Acyl carrier protein from Pseudomonas presents a binder with a mixed surface, where acidic side chains lie among exposed aliphatic ones on helices and adjoining loops. The chemical problem is to cover the hydrocarbon without leaving the carboxylates buried and unpaired. The binder here is an antibody Fv. All structures and binding effects described below are computed, not measured.

Target sequence: MADPHSEMVIRCIVERLGLDRPPPVETRLIDLGMDSLDIVELLEDINKETGETISVKAISEGTTVSQLTALTRVQ

Starting design: VH: QVQLVQSGAEVKKPGSSVKVSCKSSGGSFSSQFTSWVRQAPGQGLDWMGGIYHSYGLIAYAQKFQGRVTISADIFSNTAYMELNSLTSEDTAVYFCARKITSLPGFSLDVWGQGTTVTVSS VL: QSALTQPPAVSGTPGQRVTISCSGSDSNGVFPNVNWYQQFPGTAPKLLIYSNTKRPSVVPDRFSGSKSGTSASLAISGLQSEDEAEYYCAATDFLKPVLVFGGGTQLTVL

Modelled complex:
Amino acid sequence: MADPHSEMVIRCIVERLGLDRPPPVETRLIDLGMDSLDIVELLEDINKETGETISVKAISEGTTVSQLTALTRVQ
Amino acid sequence: QVQLVQSGAEVKKPGSSVKVSCKSSGGSFSSQFTSWVRQAPGQGLDWMGGIYHSYGLIAYAQKFQGRVTISADIFSNTAYMELNSLTSEDTAVYFCARKITSLPGFSLDVWGQGTTVTVSS
Amino acid sequence: QSALTQPPAVSGTPGQRVTISCSGSDSNGVFPNVNWYQQFPGTAPKLLIYSNTKRPSVVPDRFSGSKSGTSASLAISGLQSEDEAEYYCAATDFLKPVLVFGGGTQLTVL
Repeated sequence: MADPHSEMVIRCIVERLGLDRPPPVETRLIDLGMDSLDIVELLEDINKETGETISVKAISEGTTVSQLTALTRVQ
Repeated sequence: QVQLVQSGAEVKKPGSSVKVSCKSSGGSFSSQFTSWVRQAPGQGLDWMGGIYHSYGLIAYAQKFQGRVTISADIFSNTAYMELNSLTSEDTAVYFCARKITSLPGFSLDVWGQGTTVTVSS
Repeated sequence: QSALTQPPAVSGTPGQRVTISCSGSDSNGVFPNVNWYQQFPGTAPKLLIYSNTKRPSVVPDRFSGSKSGTSASLAISGLQSEDEAEYYCAATDFLKPVLVFGGGTQLTVL
């Protein structure tokens, strides 16, 4: 079953970074070549979709795409 | 199209402060990161800090921590950098720079014309 | 000393390919992106390369960037007299919004 939230997060990543294809969900954000400003802007994109205010402080060097999806999910 | 226009040249005495303005025309001011970079005569580029107003992010280079204050006024689309306790070592050209949202990361592709600050007795 | 080390000067002749290196002093650094800036005397810097290898559309394709680990390089092929300028690499951290410039490299076209 497709997960609309995960699809939205992946779309935001693909569009923000200009990727040719979706990254594997186990990929770390740092390995996508993101810097601190990319993270802030990505979170702004996601927060607009969810209505939440997830902070950059929730992100670490080890954070993966799947972990970002979990961190930004609306309860 | 984004343009950055800075305030004019300043001559200051040691121990005083200077406040440089950077007015943005075009684009969304509050959702973009504005950096301040200075260049002393014959020297390289020295990042001072920056502000991302809509996210509430303000960051300073360690070298300037405690002497620099960076702020913004969203209604006038203007960023400010204030440097206190000036010495002759602060004589430099001060630039503001901004990334456009279509480029990733710290891609500073729009620069102000620079503001010359001279600190002399 | 800058956390990013560049040679202070390089030179070449028209038509040559020259490279400018940029090395991190912290081999464990988290610098995912290296940018390059070109600066002519008396003017503001201009973005030349972003995201290690990408060019803004206004930048000629004879400028190229590369990165391997903590080392980055700017290559200029088909060198022209108007390429004589100062070149800076710059990097930022993955989490901290800190920008670091290299010390700069003066390119002279002989």

Numbering runs sequentially along each chain, without an antibody numbering scheme. Each trial modifies the best design so far, called the incumbent.

## Trial 1

With heavy-chain S54R and light-chain P32R and F94L, the binder is expected to bind far less tightly. In the incumbent, light-chain F94 lies against target L29, I30, M34, I39, I59 and E61, light-chain P32 covers target G33 to D35, and heavy-chain S54 grazes target E44. The variant cannot be placed reliably. Shrinking so well-connected a ring may be costly, but either arginine could also be responsible.

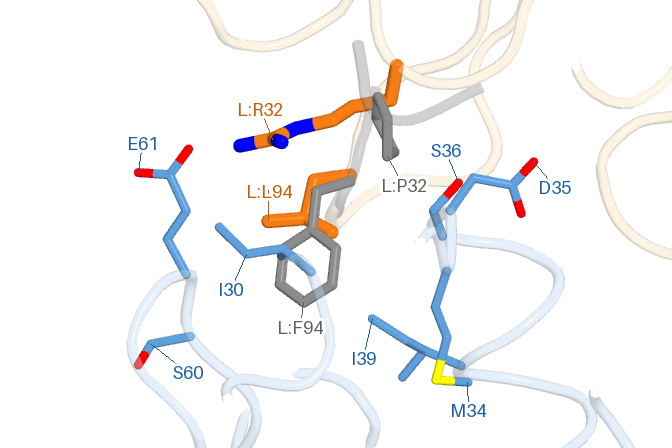
Light-chain F94L and P32R near target I30, M34, D35 and I39, with old side chains in gray, new ones in orange and target residues in blue. The close-ups each come from a single predicted structure, whose polar contacts are dashed; the description keeps to bonds found in a majority of the models.

## Trial 2

The light-chain L95Y variant's engagement with the target likely fades. The CDR-L3 leucine rests on target I59 and S60, whereas tyrosine yields no dependable pose. The longer, rigid side chain may not fit this spot.

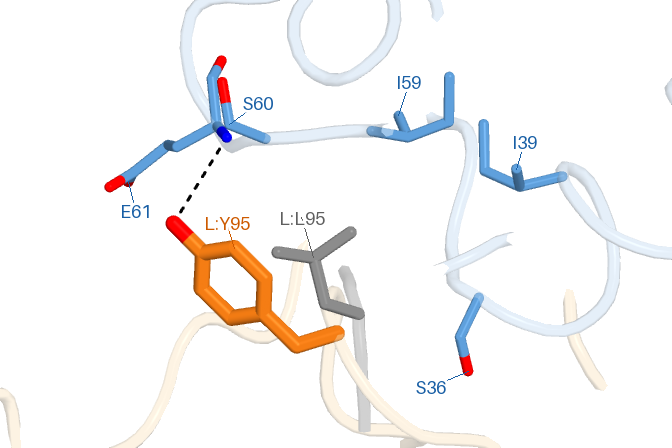
Light-chain L95Y beside target I59, S60 and E61.

## Trial 3

The light-chain T92S variant is predicted to be a stronger binder than the incumbent. Threonine at this CDR-L3 position only packs against target D35; serine keeps that contact and adds a hydrogen bond. Removing the methyl group plausibly frees the hydroxyl to face the carboxylate. The edit is carried forward.

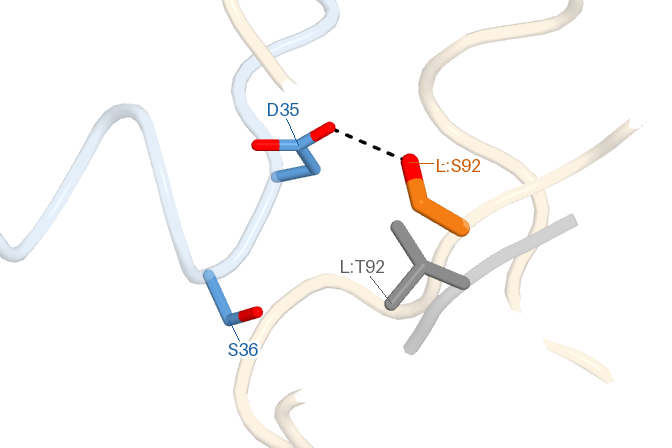
Light-chain T92S with target D35 and S36.

## Trial 4

For light-chain K96I, the computed result is a loss of binding relative to the incumbent. The backbone hydrogen bond to target S36 survives, but light-chain S92 switches its hydrogen bond from target D35 to S36. That switch, or the loss of a positive charge near an acidic surface, may explain the decline.

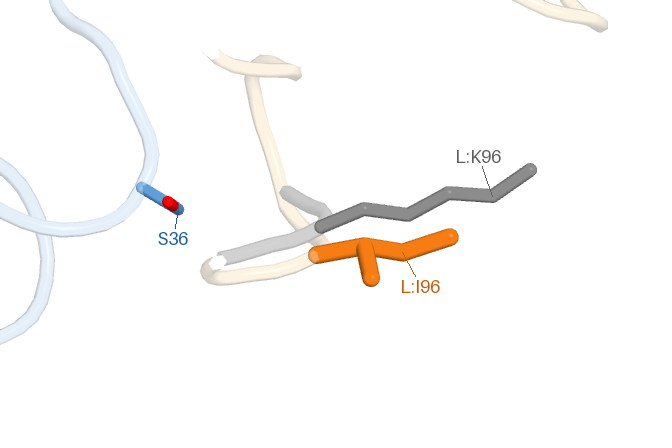
Light-chain K96I next to target S36.

## Trial 5

With heavy-chain S31Y and Y52Q and light-chain P97M, the binder is expected to bind much less tightly. Heavy-chain Y52, in CDR-H2, covers target L37, V40 and E41 and hydrogen-bonds to E44. Heavy-chain S31 and light-chain P97 only brush target E41 and S36, respectively. No reliable complex emerges, leaving the individual effects unresolved.

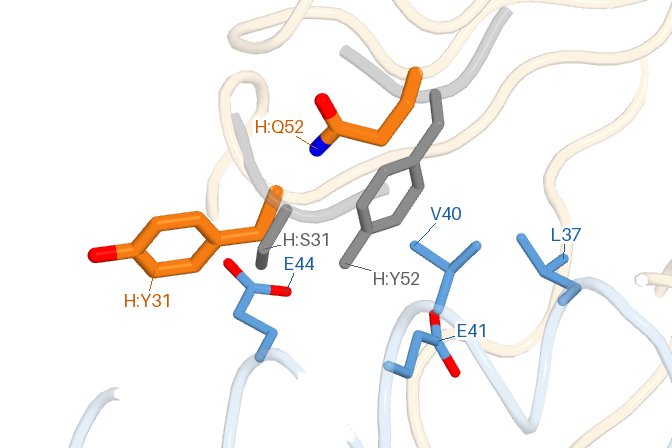
Heavy-chain Y52Q and S31Y, overlaid on the earlier design's pose, near target L37, V40, E41 and E44.

## Trial 6

In the variant with heavy-chain Y55R and light-chain K54S, engagement likely weakens. The tyrosine lies on target V40 and E44, while arginine hardly reaches them and forms no salt bridge despite its complementary charge. In CDR-L2, serine gives up the lysine's hydrogen bond to the target L17 backbone. Either edit could carry the cost.

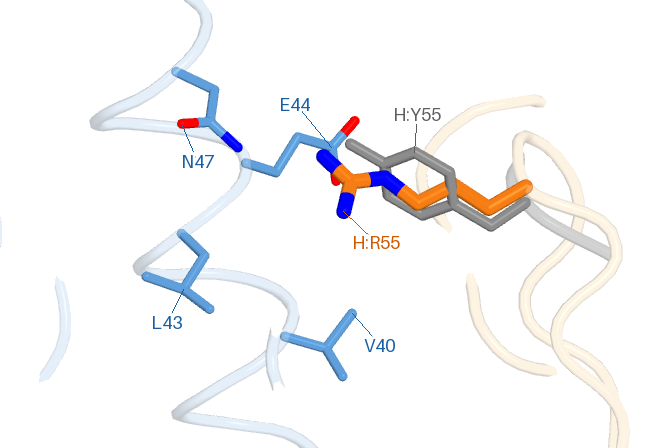
Heavy-chain Y55R facing target V40, L43, E44 and N47.

## Trial 7

The variant with heavy-chain S31Y and Y52T and light-chain S92T is predicted to be a far weaker binder than the incumbent. Heavy-chain Y31 gains a hydrogen bond to target K48, but heavy-chain T52 retains only a glancing contact with target L37. Light-chain T92 loses the bond to target D35, undoing the gain of trial 3. The new peripheral bond apparently cannot offset these losses.

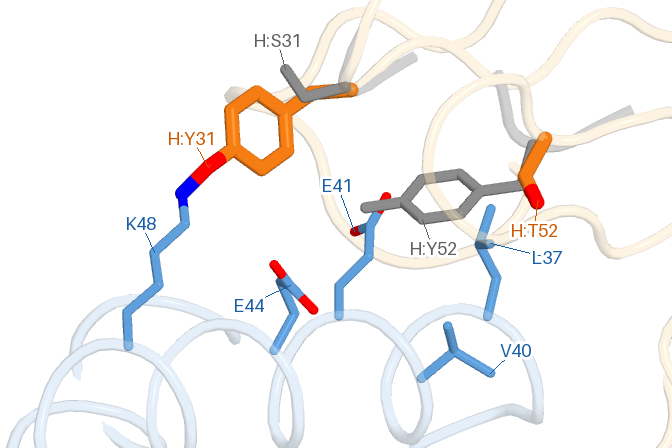
Heavy-chain Y52T and S31Y with target L37, E41, E44 and K48.

## Trial 8

For heavy-chain Y55F with light-chain S92Q, the modelled result is a large loss of binding. Phenylalanine preserves the packing on target V40 and E44. Glutamine leaves target D35 and bonds to the L37 backbone, while light-chain F94 loses contact with target I59 and heavy-chain K99 gains packing on target E41. The disturbance in CDR-L3 suggests glutamine is too long, although this pair does not isolate it.

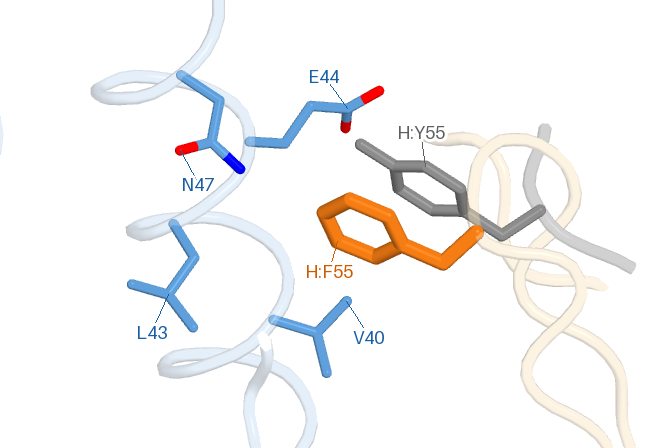
Heavy-chain Y55F near target V40 and E44.

## Trial 9

With heavy-chain P104T, the binder is expected to bind about as tightly as before. Both residues at this CDR-H3 position merely skim target R16, L17 and D38. A hydrogen bond appears between light-chain N33 and target D35 without evident benefit, and the edit is not kept.

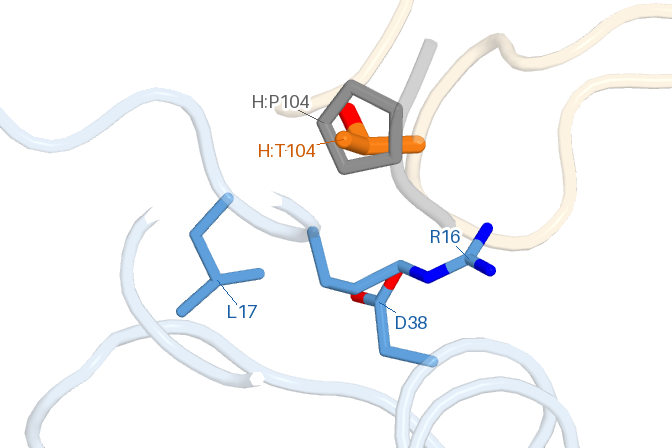
Heavy-chain P104T with target R16, L17 and D38.

## Trial 10

The heavy-chain Y55L variant's engagement likely remains steady. Leucine touches target V40 and E44 only lightly, so the tyrosine's closer packing seems dispensable. This hints that light-chain K54S mattered in trial 6, though arginine may carry its own penalty. The incumbent stays.

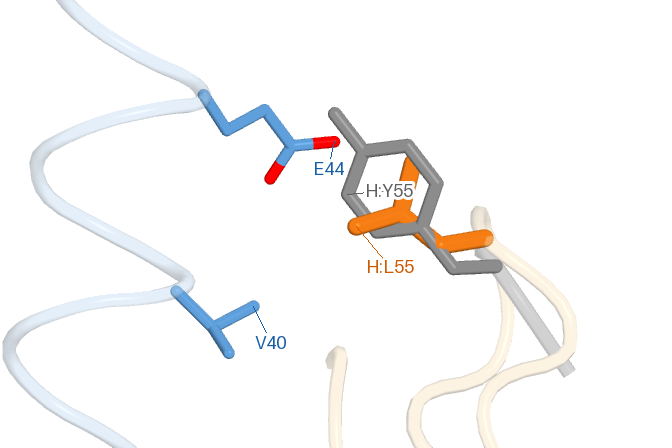
Heavy-chain Y55L beside target V40 and E44.

## Trial 11

The variant with heavy-chain Y52N and K99N and light-chain K96Q is predicted to be a much weaker binder. Heavy-chain N52 hydrogen-bonds to target E41 but loses the ring's packing and its bond to E44. In CDR-H3, N99 abandons both the salt bridge to target E41 and contact with L37. Light-chain Q96 keeps its backbone bond to target S36. Removing two positive charges opposite an acidic site plausibly contributes.

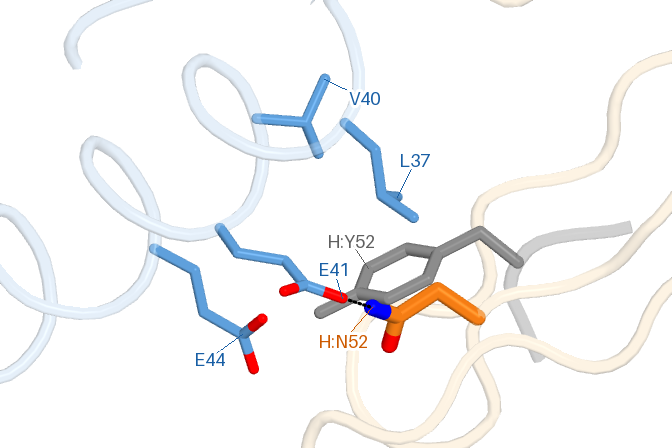
Heavy-chain Y52N with target L37, V40, E41 and E44.

## Trial 12

For heavy-chain P104F and F106I with light-chain F94Y, the computed result is a steep loss of binding. Heavy-chain F106 normally sits on target D35 and L37, and light-chain F94 on a largely nonpolar patch that may not accommodate a hydroxyl. Both change alongside added bulk at heavy-chain 104, and without a trustworthy pose the cause stays open.

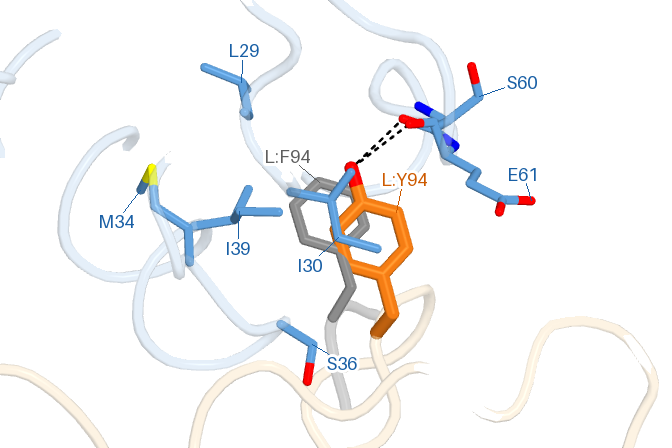
Light-chain F94Y among target L29, I30, M34 and I39.

## Trial 13

With heavy-chain Y52L and K99R, the binder is expected to bind more tightly. Leucine packs only on target E41, giving up the tyrosine's other contacts. Arginine loses contact with target L37 but maintains the E41 salt bridge, with target R16 still nearby. New packing joins heavy-chain Y55 to target E41, light-chain P32 to target I30, and light-chain F94 to target S60. The interface may settle better overall, but neither edit can be credited alone. Both are carried forward.

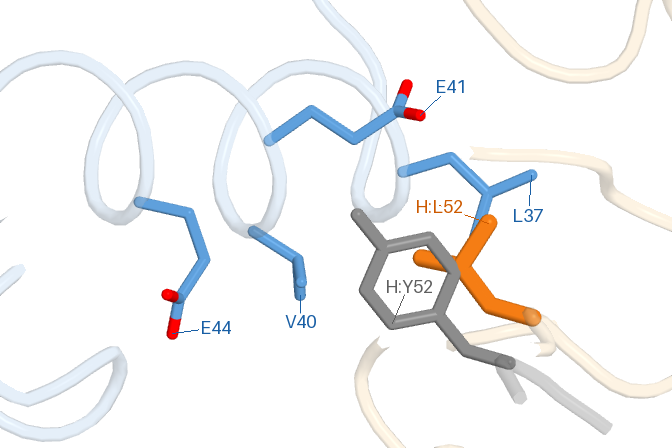
Heavy-chain Y52L near target L37, V40, E41 and E44.

## Trial 14

In the variant with light-chain N33Y and F94I, engagement likely falls sharply. The edits remove a CDR-L1 asparagine that hydrogen-bonds to the target G33 backbone and the ring that spans the patch around target M34 and I39. Either might need its original shape, but the variant's placement is too uncertain to tell.

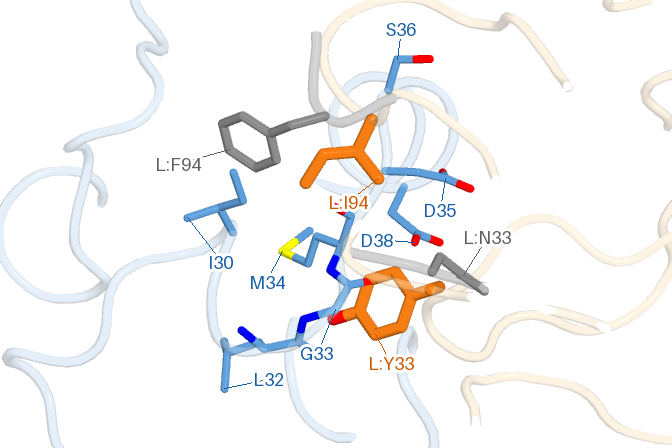
Light-chain F94I and N33Y, overlaid on the earlier design's pose, near target I30, G33, M34 and D35.

## Trial 15

The variant with light-chain V30I and F31I is predicted to bind on a par with the incumbent. Light-chain position 30 packs on target I30 with either side chain, and position 31 makes no lasting contact. Light-chain P32 loses its contact with target I30 at no apparent net cost. Neither edit is kept.

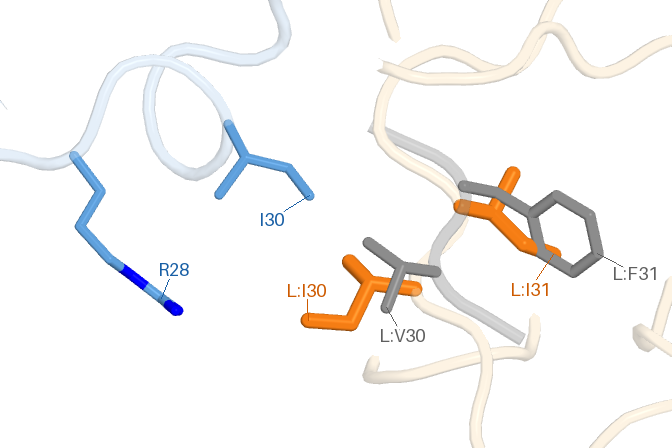
Light-chain V30I and F31I with target R28 and I30.

## Trial 16

For light-chain G29I, P32V and P97I, the modelled result is a gain in binding. Light-chain V32 keeps contact with target I30 and trades G33 and M34 for D35. Light-chain I97 brushes target L37 and V40 as well as S36, while position 29 stays out of steady contact. Heavy-chain L57 now packs on target V40, and light-chain L95 leaves target S60. Replacing a glycine and two prolines may reshape the loops favorably, though their shares are unknown. All three are carried forward.

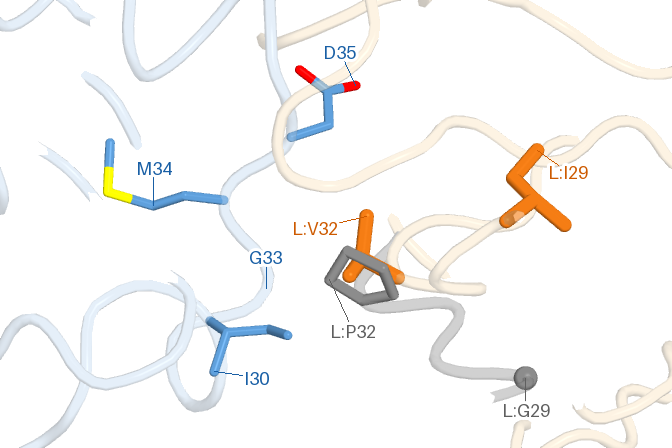
Light-chain P32V and G29I near target I30, G33, M34 and D35.

## Trial 17

With heavy-chain I58T and P104T, the binder is expected to bind less tightly. Heavy-chain position 58 has no stable target contact either way, and T104 exchanges light contact with target R16 and D38 for packing on L17. Heavy-chain L52 gains packing on target V40, heavy-chain S54 a hydrogen bond to target E44, and heavy-chain R99 a salt bridge to target D38. These added contacts do not explain the decline. P104T alone was neutral in an earlier background, so I58T is a suspect, though unproven.

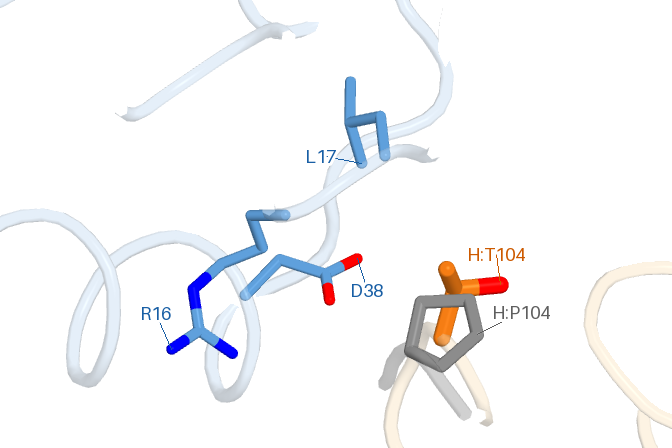
Heavy-chain P104T beside target R16, L17 and D38.

## The resulting design

The best design comes from trial 16 and carries heavy-chain Y52L and K99R with light-chain G29I, P32V, T92S and P97I. It is predicted to bind far better than the starting design, through a confidently modelled interface.

Final design: VH: QVQLVQSGAEVKKPGSSVKVSCKSSGGSFSSQFTSWVRQAPGQGLDWMGGILHSYGLIAYAQKFQGRVTISADIFSNTAYMELNSLTSEDTAVYFCARRITSLPGFSLDVWGQGTTVTVSS VL: QSALTQPPAVSGTPGQRVTISCSGSDSNIVFVNVNWYQQFPGTAPKLLIYSNTKRPSVVPDRFSGSKSGTSASLAISGLQSEDEAEYYCAASDFLKIVLVFGGGTQLTVL

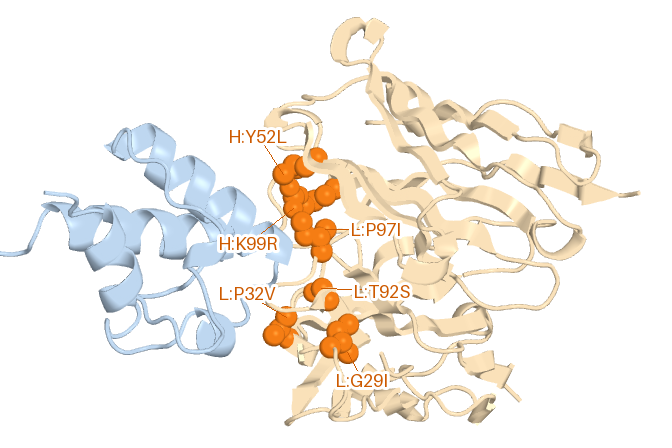
The whole final complex, with the target in pale blue, the binder in pale orange and side chains that differ from the start as orange spheres.

## What the target wants

The predictions favor a small hydroxyl side chain facing target D35, with serine at light-chain 92 the only gain traced to a single edit. They also favor keeping phenylalanine at light-chain 94 over the patch around target L29, I30, M34, I39 and I59, although it was only ever replaced alongside other edits. Leucine is preferred to tyrosine at light-chain 95, and lysine to isoleucine at light-chain 96.

On the helical face, the favored design pairs target E41 with a positive charge at heavy-chain 99 and leucine at heavy-chain 52. Heavy-chain F33 and F106 cover target L37, and heavy-chain L57 covers target V40. Backbone hydrogen bonds anchor CDR-L3 to target S36 and CDR-H3 to target D35 and D38, while light-chain N33 and K54 reach the target backbone at G33 and L17. Aliphatic residues at light-chain 30 and 32 suit target I30, and heavy-chain 55 and 104 tolerate some variation.

The predictions argue against combinations that remove lysines without replacing their charge, enlarge light-chain 92, or put a smaller polar residue at heavy-chain 52. Extra contacts alone do not ensure better predicted binding.